# Reviewing a nanobody against a fungal TUDOR domain protein

The starting design is a 126-residue nanobody that sits on its target mainly through CDR3. The target is a hypervirulence associated TUDOR domain-containing protein from Dikarya.

Target sequence: MPASDSKIEDKHGEPINVGDTVAMKSHGGRQYGEVVDLLTTKEQTDEVGAKNPPKVLYDTQTGHRVWHNPGALVHGTDPTK

Starting nanobody: EVQLVESGGGLVQAGDSLRLSCTASGRTSAINVAAWFRQAPGKEREFVSVIRLRDGSTDYADSVRGRFSISADSAKNTVYLQMNSLKPEDTAVYYCAVSLLSLSPRRLRPSDLKHWGQGTQVTVSS

Structure prediction before any mutation:
Amino acid sequence: MPASDSKIEDKHGEPINVGDTVAMKSHGGRQYGEVVDLLTTKEQTDEVGAKNPPKVLYDTQTGHRVWHNPGALVHGTDPTK
Amino acid sequence: EVQLVESGGGLVQAGDSLRLSCTASGRTSAINVAAWFRQAPGKEREFVSVIRLRDGSTDYADSVRGRFSISADSAKNTVYLQMNSLKPEDTAVYYCAVSLLSLSPRRLRPSDLKHWGQGTQVTVSS
Repeated sequence: MPASDSKIEDKHGEPINVGDTVAMKSHGGRQYGEVVDLLTTKEQTDEVGAKNPPKVLYDTQTGHRVWHNPGALVHGTDPTK
Repeated sequence: EVQLVESGGGLVQAGDSLRLSCTASGRTSAINVAAWFRQAPGKEREFVSVIRLRDGSTDYADSVRGRFSISADSAKNTVYLQMNSLKPEDTAVYYCAVSLLSLSPRRLRPSDLKHWGQGTQVTVSS
């Protein structure tokens, strides 16, 4: 098993990759969608108005493109798991 | 700071070919995606083509697929749009744009492109 200090992992320590489905709680229930990019540099986070890389950029089920810290996410569509 | 300059536009006849260039300056090593858009008079700016520089993957609008080809020369910080079999409907101002995000081509939205050139006119007469 490779050891990597730069691995981007969800709340449960699972690696996050482009194409994965990730989820987080929101005001109206849950927010989930497909990861479209991993923002690992200041230039990338600046591009979307975020700070402190890394961030996970994903498209939500409602069509919004959002970003959050990796540790705030779980894999799948159910943020309670 | 990324600056983009398009060139290569002009007046041509239907059936002709033309190659557009987009040369980047500034923090060019941070560029991950380059795209071409176009805007005809009275119309909204529309997607033409995109290339992700890391792996060379591309996508095209259906109206240009098979006729236009996007490519890049990283040594020259330049992205090209080869336009073959031009039609009067291709008449537009062509814009180059780039993103520092590493989005797959089919996921690109215009709002992901924060860095735009000033455009170059292409006019195709019949």

Numbering is sequential along each chain, not by an antibody scheme. All structures and outcomes here are computed, not measured, and real binding may differ.

The binder's Leu100 and Leu101 lie against a target helix bearing Glu43, Glu47 and Val48, while Arg27 and Ala30 of CDR1 also reach Glu43. Further along, CDR3 crosses target strands carrying Glu34, Val36, Asp37, Asp59 and Arg65. Each round is built on and compared with the template, the best design so far.

## 1. L100W

The binder's Leu100 rests on the target's Glu43 and Glu47, with a backbone hydrogen bond to Glu47. The predicted affinity conferred by L100W roughly equals the template's, so it is not kept. Tryptophan adds contact with Gln44 and moves the backbone bond there, but the binder's Lys114 leaves Glu47, perhaps cancelling any gain.

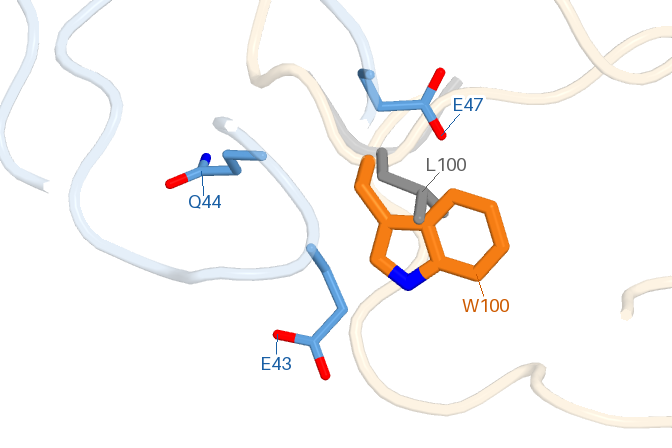
L100W beside Glu43, Gln44 and Glu47, with the old side chain gray, the new one orange and target residues blue. These views use one predicted model apiece and draw its polar contacts as dashes; the text goes by what most predictions agree on, which may be fewer bonds.

## 2. S102R

The binder's Ser102 hydrogen-bonds through its backbone to the target's Asp37. Bearing S102R, the binder is predicted to bind less strongly, and the template stands. Arginine cannot be placed reliably; despite the nearby acid, it may be too long for this spot.

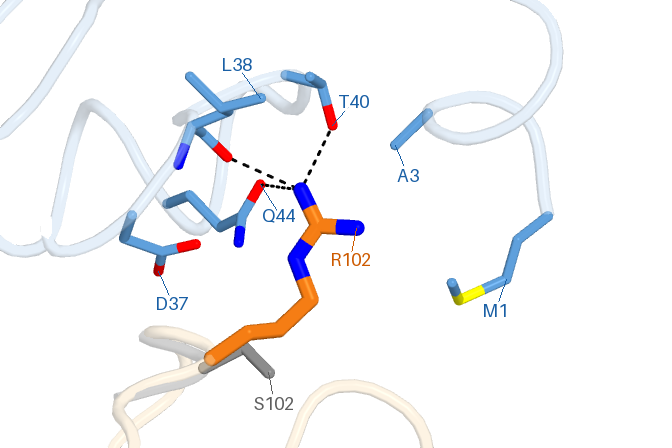
S102R with the target's Asp37, Leu38, Thr40 and Gln44.

## 3. L103Y

The binder's Leu103 leans on the target's Val36. L103Y is likely a large setback and is dropped. No dependable pose emerges, suggesting that a bulky, rigid ring suits this small hydrophobic patch poorly.

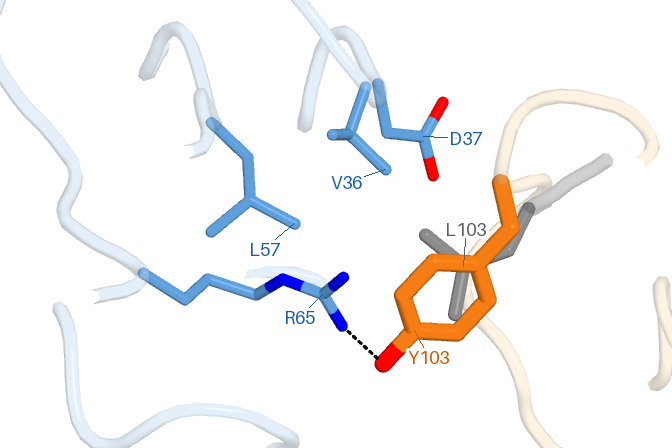
L103Y with the target's Val36, Asp37, Leu57 and Arg65.

## 4. L101M

The binder's Leu101 touches the target's Glu47 and Val48. If the binder takes on L101M, its engagement will likely be preserved, so leucine stays. Methionine also reaches Leu39, a gain possibly offset as the binder's Arg27 eases off Glu43 and Arg107 loses its salt bridge to Asp59.

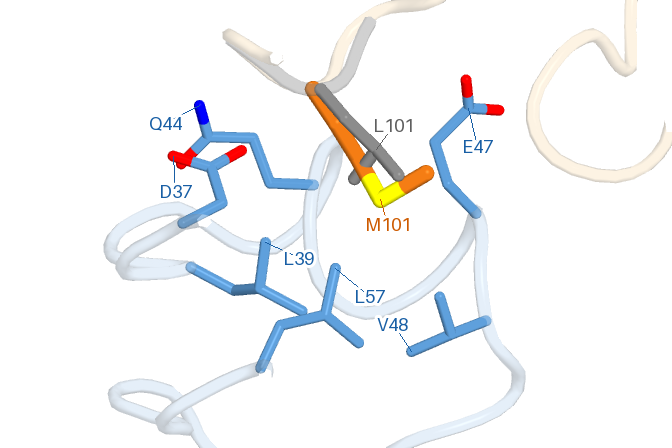
L101M with the target's Leu39, Glu47 and Val48.

## 5. L100F

Leu100, lying across the target's Glu43 and Glu47, becomes phenylalanine. The L100F variant is predicted to bind better and becomes the template. The ring keeps both glutamates and the backbone bond moves to Gln44, though the binder's Arg27 loosens against Glu43. Phenylalanine may cover the glutamates' carbon stems better than leucine, without tryptophan's bulk.

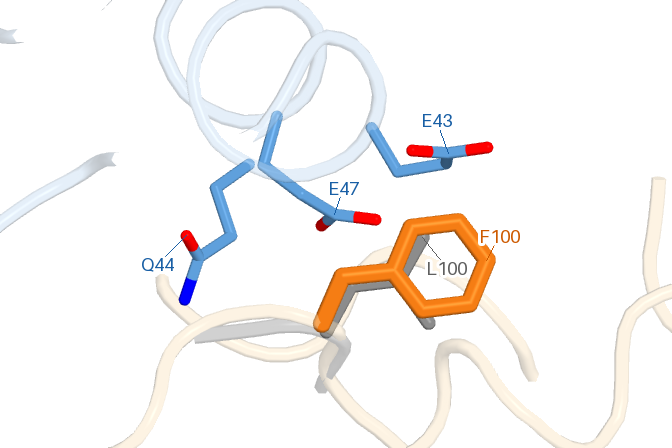
L100F with the target's Glu43, Gln44 and Glu47.

## 6. L101V

In this template, the binder's Leu101 touches the target's Gln44 as well as Glu47 and Val48. The predicted affinity conferred by L101V trails the template's, and it is set aside. Valine adds Leu39 and Leu57, but the pose shifts. Despite new polar contacts, the binder's Phe100 leaves Glu43, Leu103 leaves Val36 and Arg107 loses Glu34. The shorter side chain may pull the loop out of position.

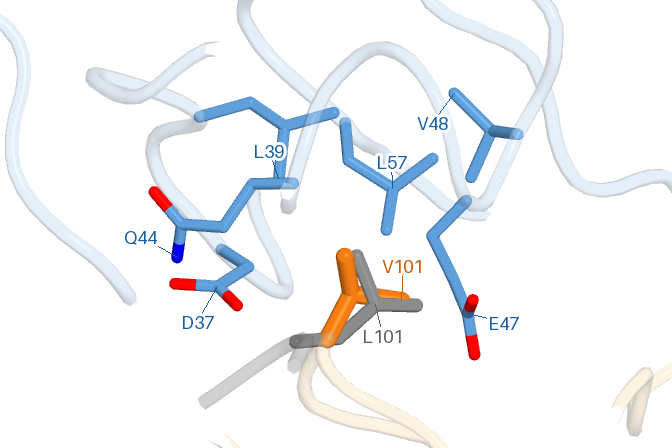
L101V with the target's Leu39, Val48 and Leu57.

## 7. L101I

Isoleucine replaces the same leucine against the target's Gln44, Glu47 and Val48. Bearing L101I, the binder is expected to bind with about unchanged strength, and the template stands. Isoleucine retains those neighbors and adds Asp37 and Leu39. Since it branches like valine, size probably matters more here than branching.

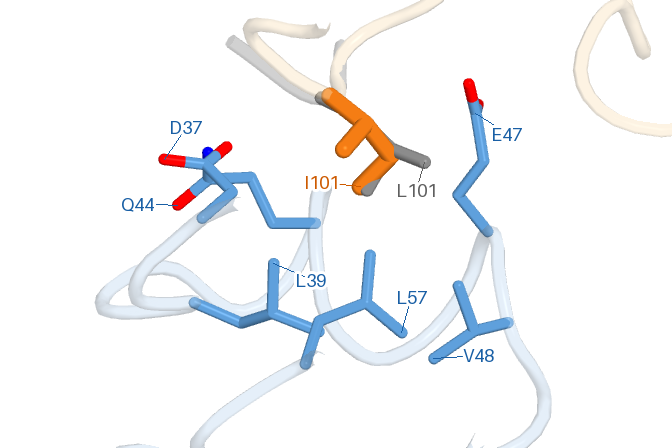
L101I with the target's Asp37, Leu39, Glu47 and Val48.

## 8. R109G

The binder's Arg109 forms a salt bridge with the target's Asp59, hydrogen-bonds to the Gly63 backbone and lies against Arg65 despite their like charges. R109G is likely a major setback and is discarded. Glycine makes none of these contacts, and the binder's Phe100, Leu103 and Arg107 also lose some of theirs, suggesting that arginine anchors the whole loop.

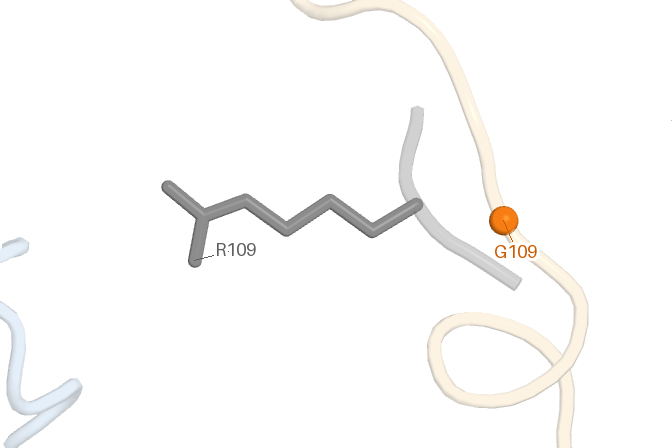
R109G with the old binder laid onto the new pose and no target residue close enough to draw.

## 9. F100Q

The binder's Phe100 covers the target's Glu43 and Glu47 and hydrogen-bonds through its backbone to Gln44. If the binder takes on F100Q, its engagement will likely be severely impaired, so phenylalanine stays. Glutamine holds only Glu47. A flexible polar side chain seems a poor replacement for hydrophobic cover on this helix.

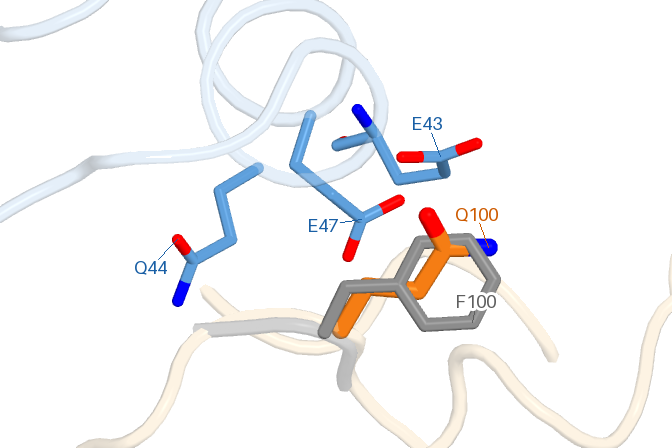
F100Q with the target's Glu43, Gln44 and Glu47.

## 10. S102N

Ser102, whose backbone bonds to the target's Asp37, becomes asparagine. The S102N variant is predicted to bind better and is the new template. The backbone bond persists, and the binder's Ser99 gains a hydrogen bond to Glu47. That bond also appears in weaker variants, so the contacts do not explain the gain.

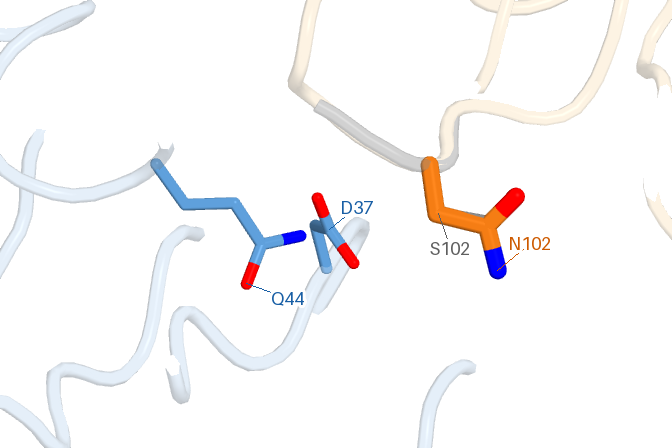
S102N with the target's Asp37 and Gln44.

## 11. S104L+R107N+P110E

The binder's Ser104 and Pro110 make no lasting target contact. Arg107 touches the target's Glu34 and Val36, forms salt bridges with Glu34 and Asp59, and bonds through its backbone to Arg65. The predicted affinity conferred by S104L+R107N+P110E exceeds the template's, and all three carry forward.

Leu104 reaches Val18 in a target loop. Asn107 keeps Val36 and the backbone bond, the binder's Arg106 takes over Glu34, and Glu110 stays clear. The added hydrophobic contact and the handed-over salt bridge plausibly help, but no single substitution can be credited.

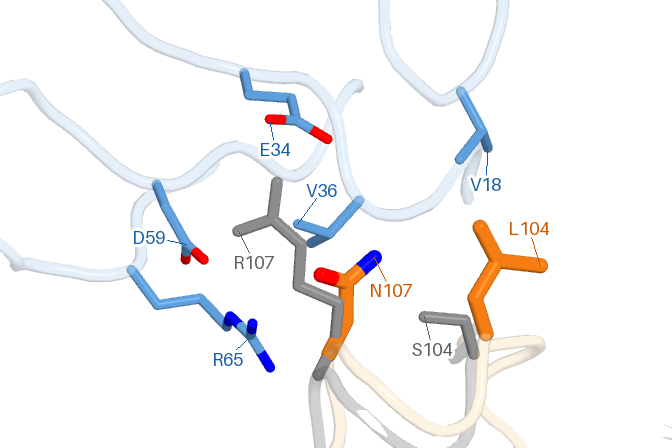
R107N and S104L with the target's Val18, Glu34, Val36 and Arg65.

## 12. R54H+L101F+R106Y

The binder's Arg54, in CDR2, has no stable contact; Leu101 sits on the target helix, and Arg106 pairs with Glu34. Bearing R54H+L101F+R106Y, the binder is predicted to bind less strongly, and the template stands. His54 and Tyr106 hold nothing, Phe101 trades Gln44 for Leu39 and Leu57, and the binder's Leu104 leaves Val18. The lost salt bridge or crowding by Phe101 could be responsible.

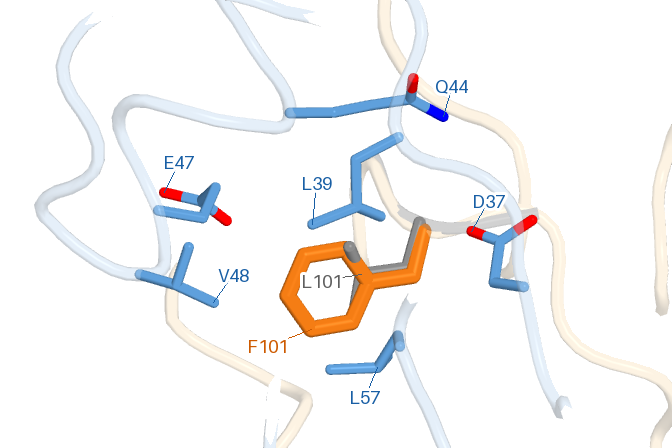
L101F with the target's Leu39, Glu47, Val48 and Leu57.

## 13. F100V+R109K+D112L

The binder's Phe100 covers the helix glutamates, Arg109 meets the target's Asp59, Gly63 and Arg65, and Asp112 forms a salt bridge with Arg65. F100V+R109K+D112L is likely a large setback and is dropped. Val100 misses Glu43, Lys109 retains only Asp59, and Leu112 touches Arg65 without pairing its charge. The thinned polar network is a plausible cause, though the effects are not separable.

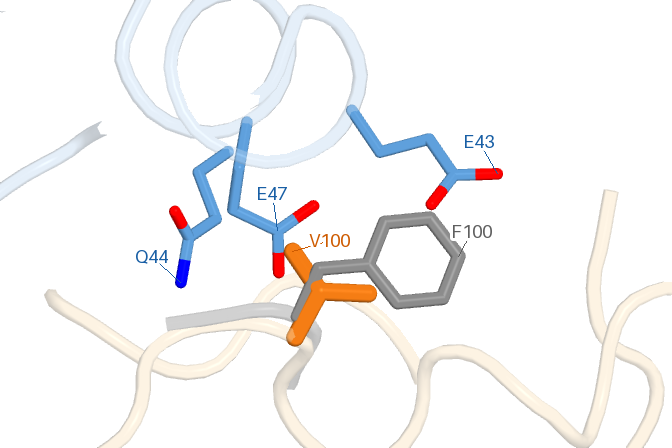
F100V with the target's Glu43, Gln44 and Glu47.

## 14. R54Y

The binder's Arg54 has no persistent partner on the target. If the binder takes on R54Y, its engagement will likely be preserved, and the template is unchanged. Tyrosine finds no partner either, consistent with a position outside the interface.

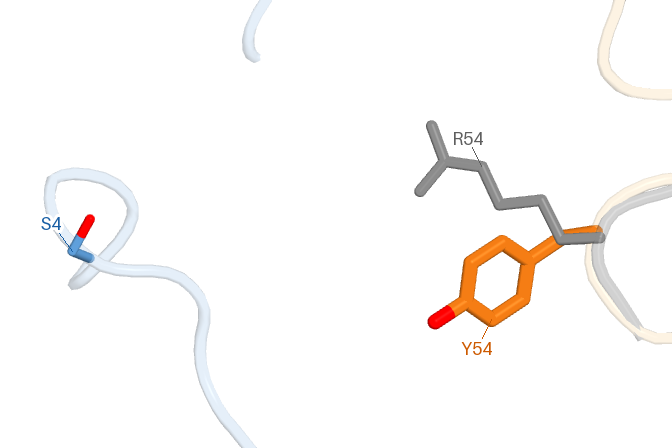
R54Y with the target's Ser4.

## 15. A30G

The binder's Ala30 touches the target's Glu43. The A30G variant is predicted to bind about as well and is not adopted. Glycine gives up the contact, which suggests that the methyl group contributes little.

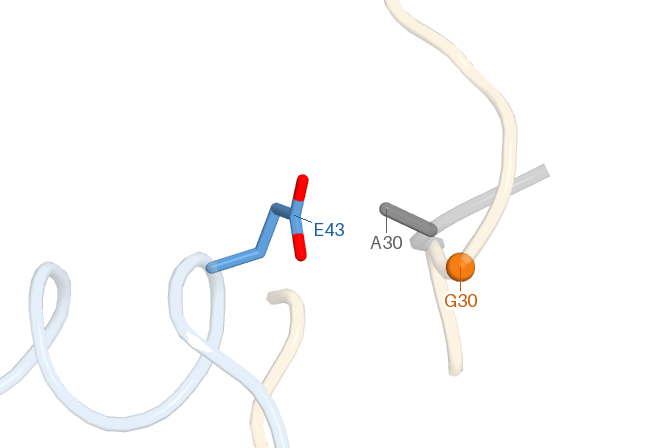
A30G with the target's Glu43.

## 16. L103F+N107F+R109M

The binder's Leu103 and Asn107 both touch the target's Val36, while Arg109 bonds to Asp59 and Gly63. The predicted affinity conferred by L103F+N107F+R109M trails the template's, so none is kept. Phe107 adds Glu34, but Phe103 only grazes Val36 and Asp37, Met109 keeps just Arg65, and the binder's Leu104 leaves Val18. The losses at 103 and 109 echo rounds 3 and 8, and either may contribute.

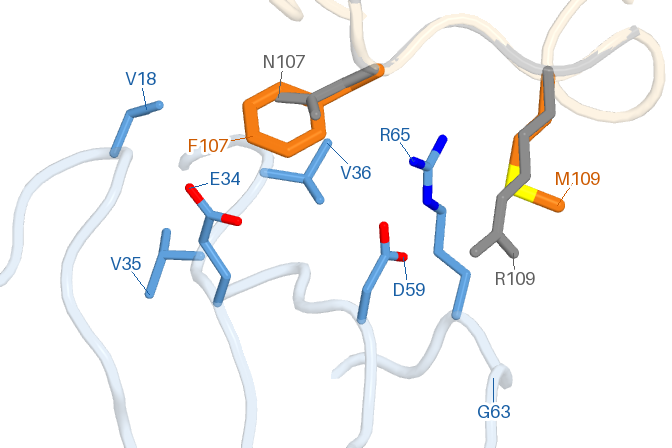
N107F and R109M with the target's Glu34, Val36, Asp59 and Arg65.

## 17. R54K

Arg54, which holds no target residue, becomes lysine. Bearing R54K, the binder is expected to bind with much the same strength, and the template stands. Lysine also stays free, so keeping the charge seems no different from removing it.

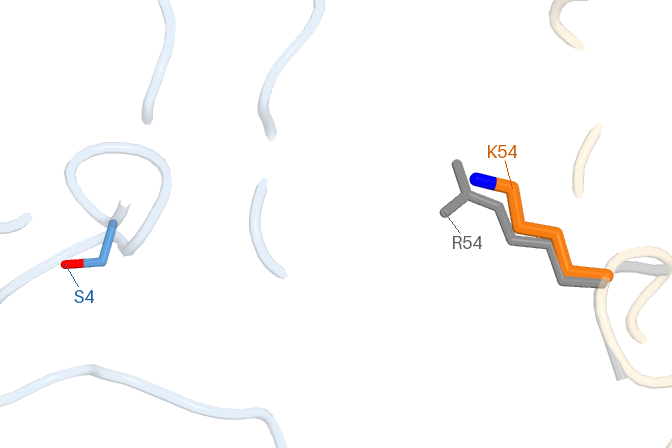
R54K with the target's Ser4.

## 18. S99T+F100V+K114R

The binder's Ser99, Phe100 and Lys114 all meet the target's Glu47, with Phe100 also spanning Glu43. S99T+F100V+K114R is likely a wash and is not carried forward. Thr99 keeps the hydrogen bond, Arg114 adds one to the Glu47 backbone, and Val100 touches Glu43, Gln44 and Glu47. Valine thus appears tolerable in this company, perhaps because its partners compensate.

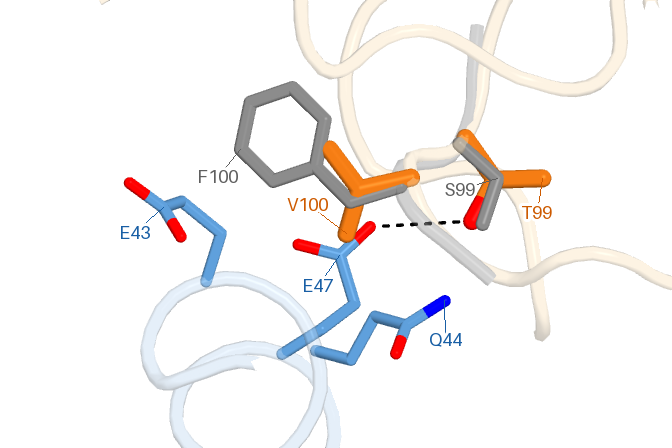
F100V and S99T with the target's Glu43, Gln44 and Glu47.

## What this target wants

The best design is the round 11 template, carrying L100F+S102N+S104L+R107N+P110E. It is predicted to bind far better than the start, with a confidently modelled interface.

Final nanobody: EVQLVESGGGLVQAGDSLRLSCTASGRTSAINVAAWFRQAPGKEREFVSVIRLRDGSTDYADSVRGRFSISADSAKNTVYLQMNSLKPEDTAVYYCAVSFLNLLPRNLRESDLKHWGQGTQVTVSS

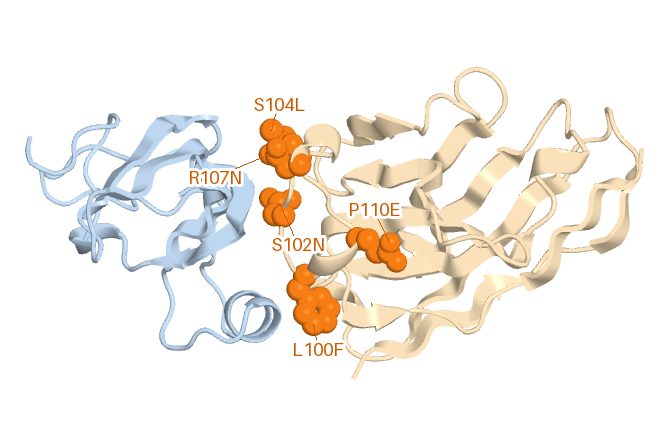
The final complex, with the target pale blue, the binder pale orange and side chains that differ from the start as orange spheres.

The predictions favor a CDR3 that spans both the helix and the strands. On the helix, binder position 100 wants hydrophobic cover for Glu43 and Glu47, with phenylalanine best among those tried. Position 101 wants a medium-sized nonpolar side chain against Val48: leucine, isoleucine or methionine.

On the strands, they favor asparagine at 102 beside Asp37, leucine at 103 on Val36, and arginine at 109 bridging Asp59 and Gly63. Leu104 on the target's Val18, Arg106 at Glu34, Asn107 on Val36 and Asp112 at Arg65 are worth keeping, though they were only changed in combinations. Binder positions 30 and 54 look permissive.

The predictions argue against glutamine at 100, valine at 101, arginine at 102, an aromatic ring at 103 and removing Arg109. Extra contacts at one position are no sure gain when the rest of the loop loses its hold.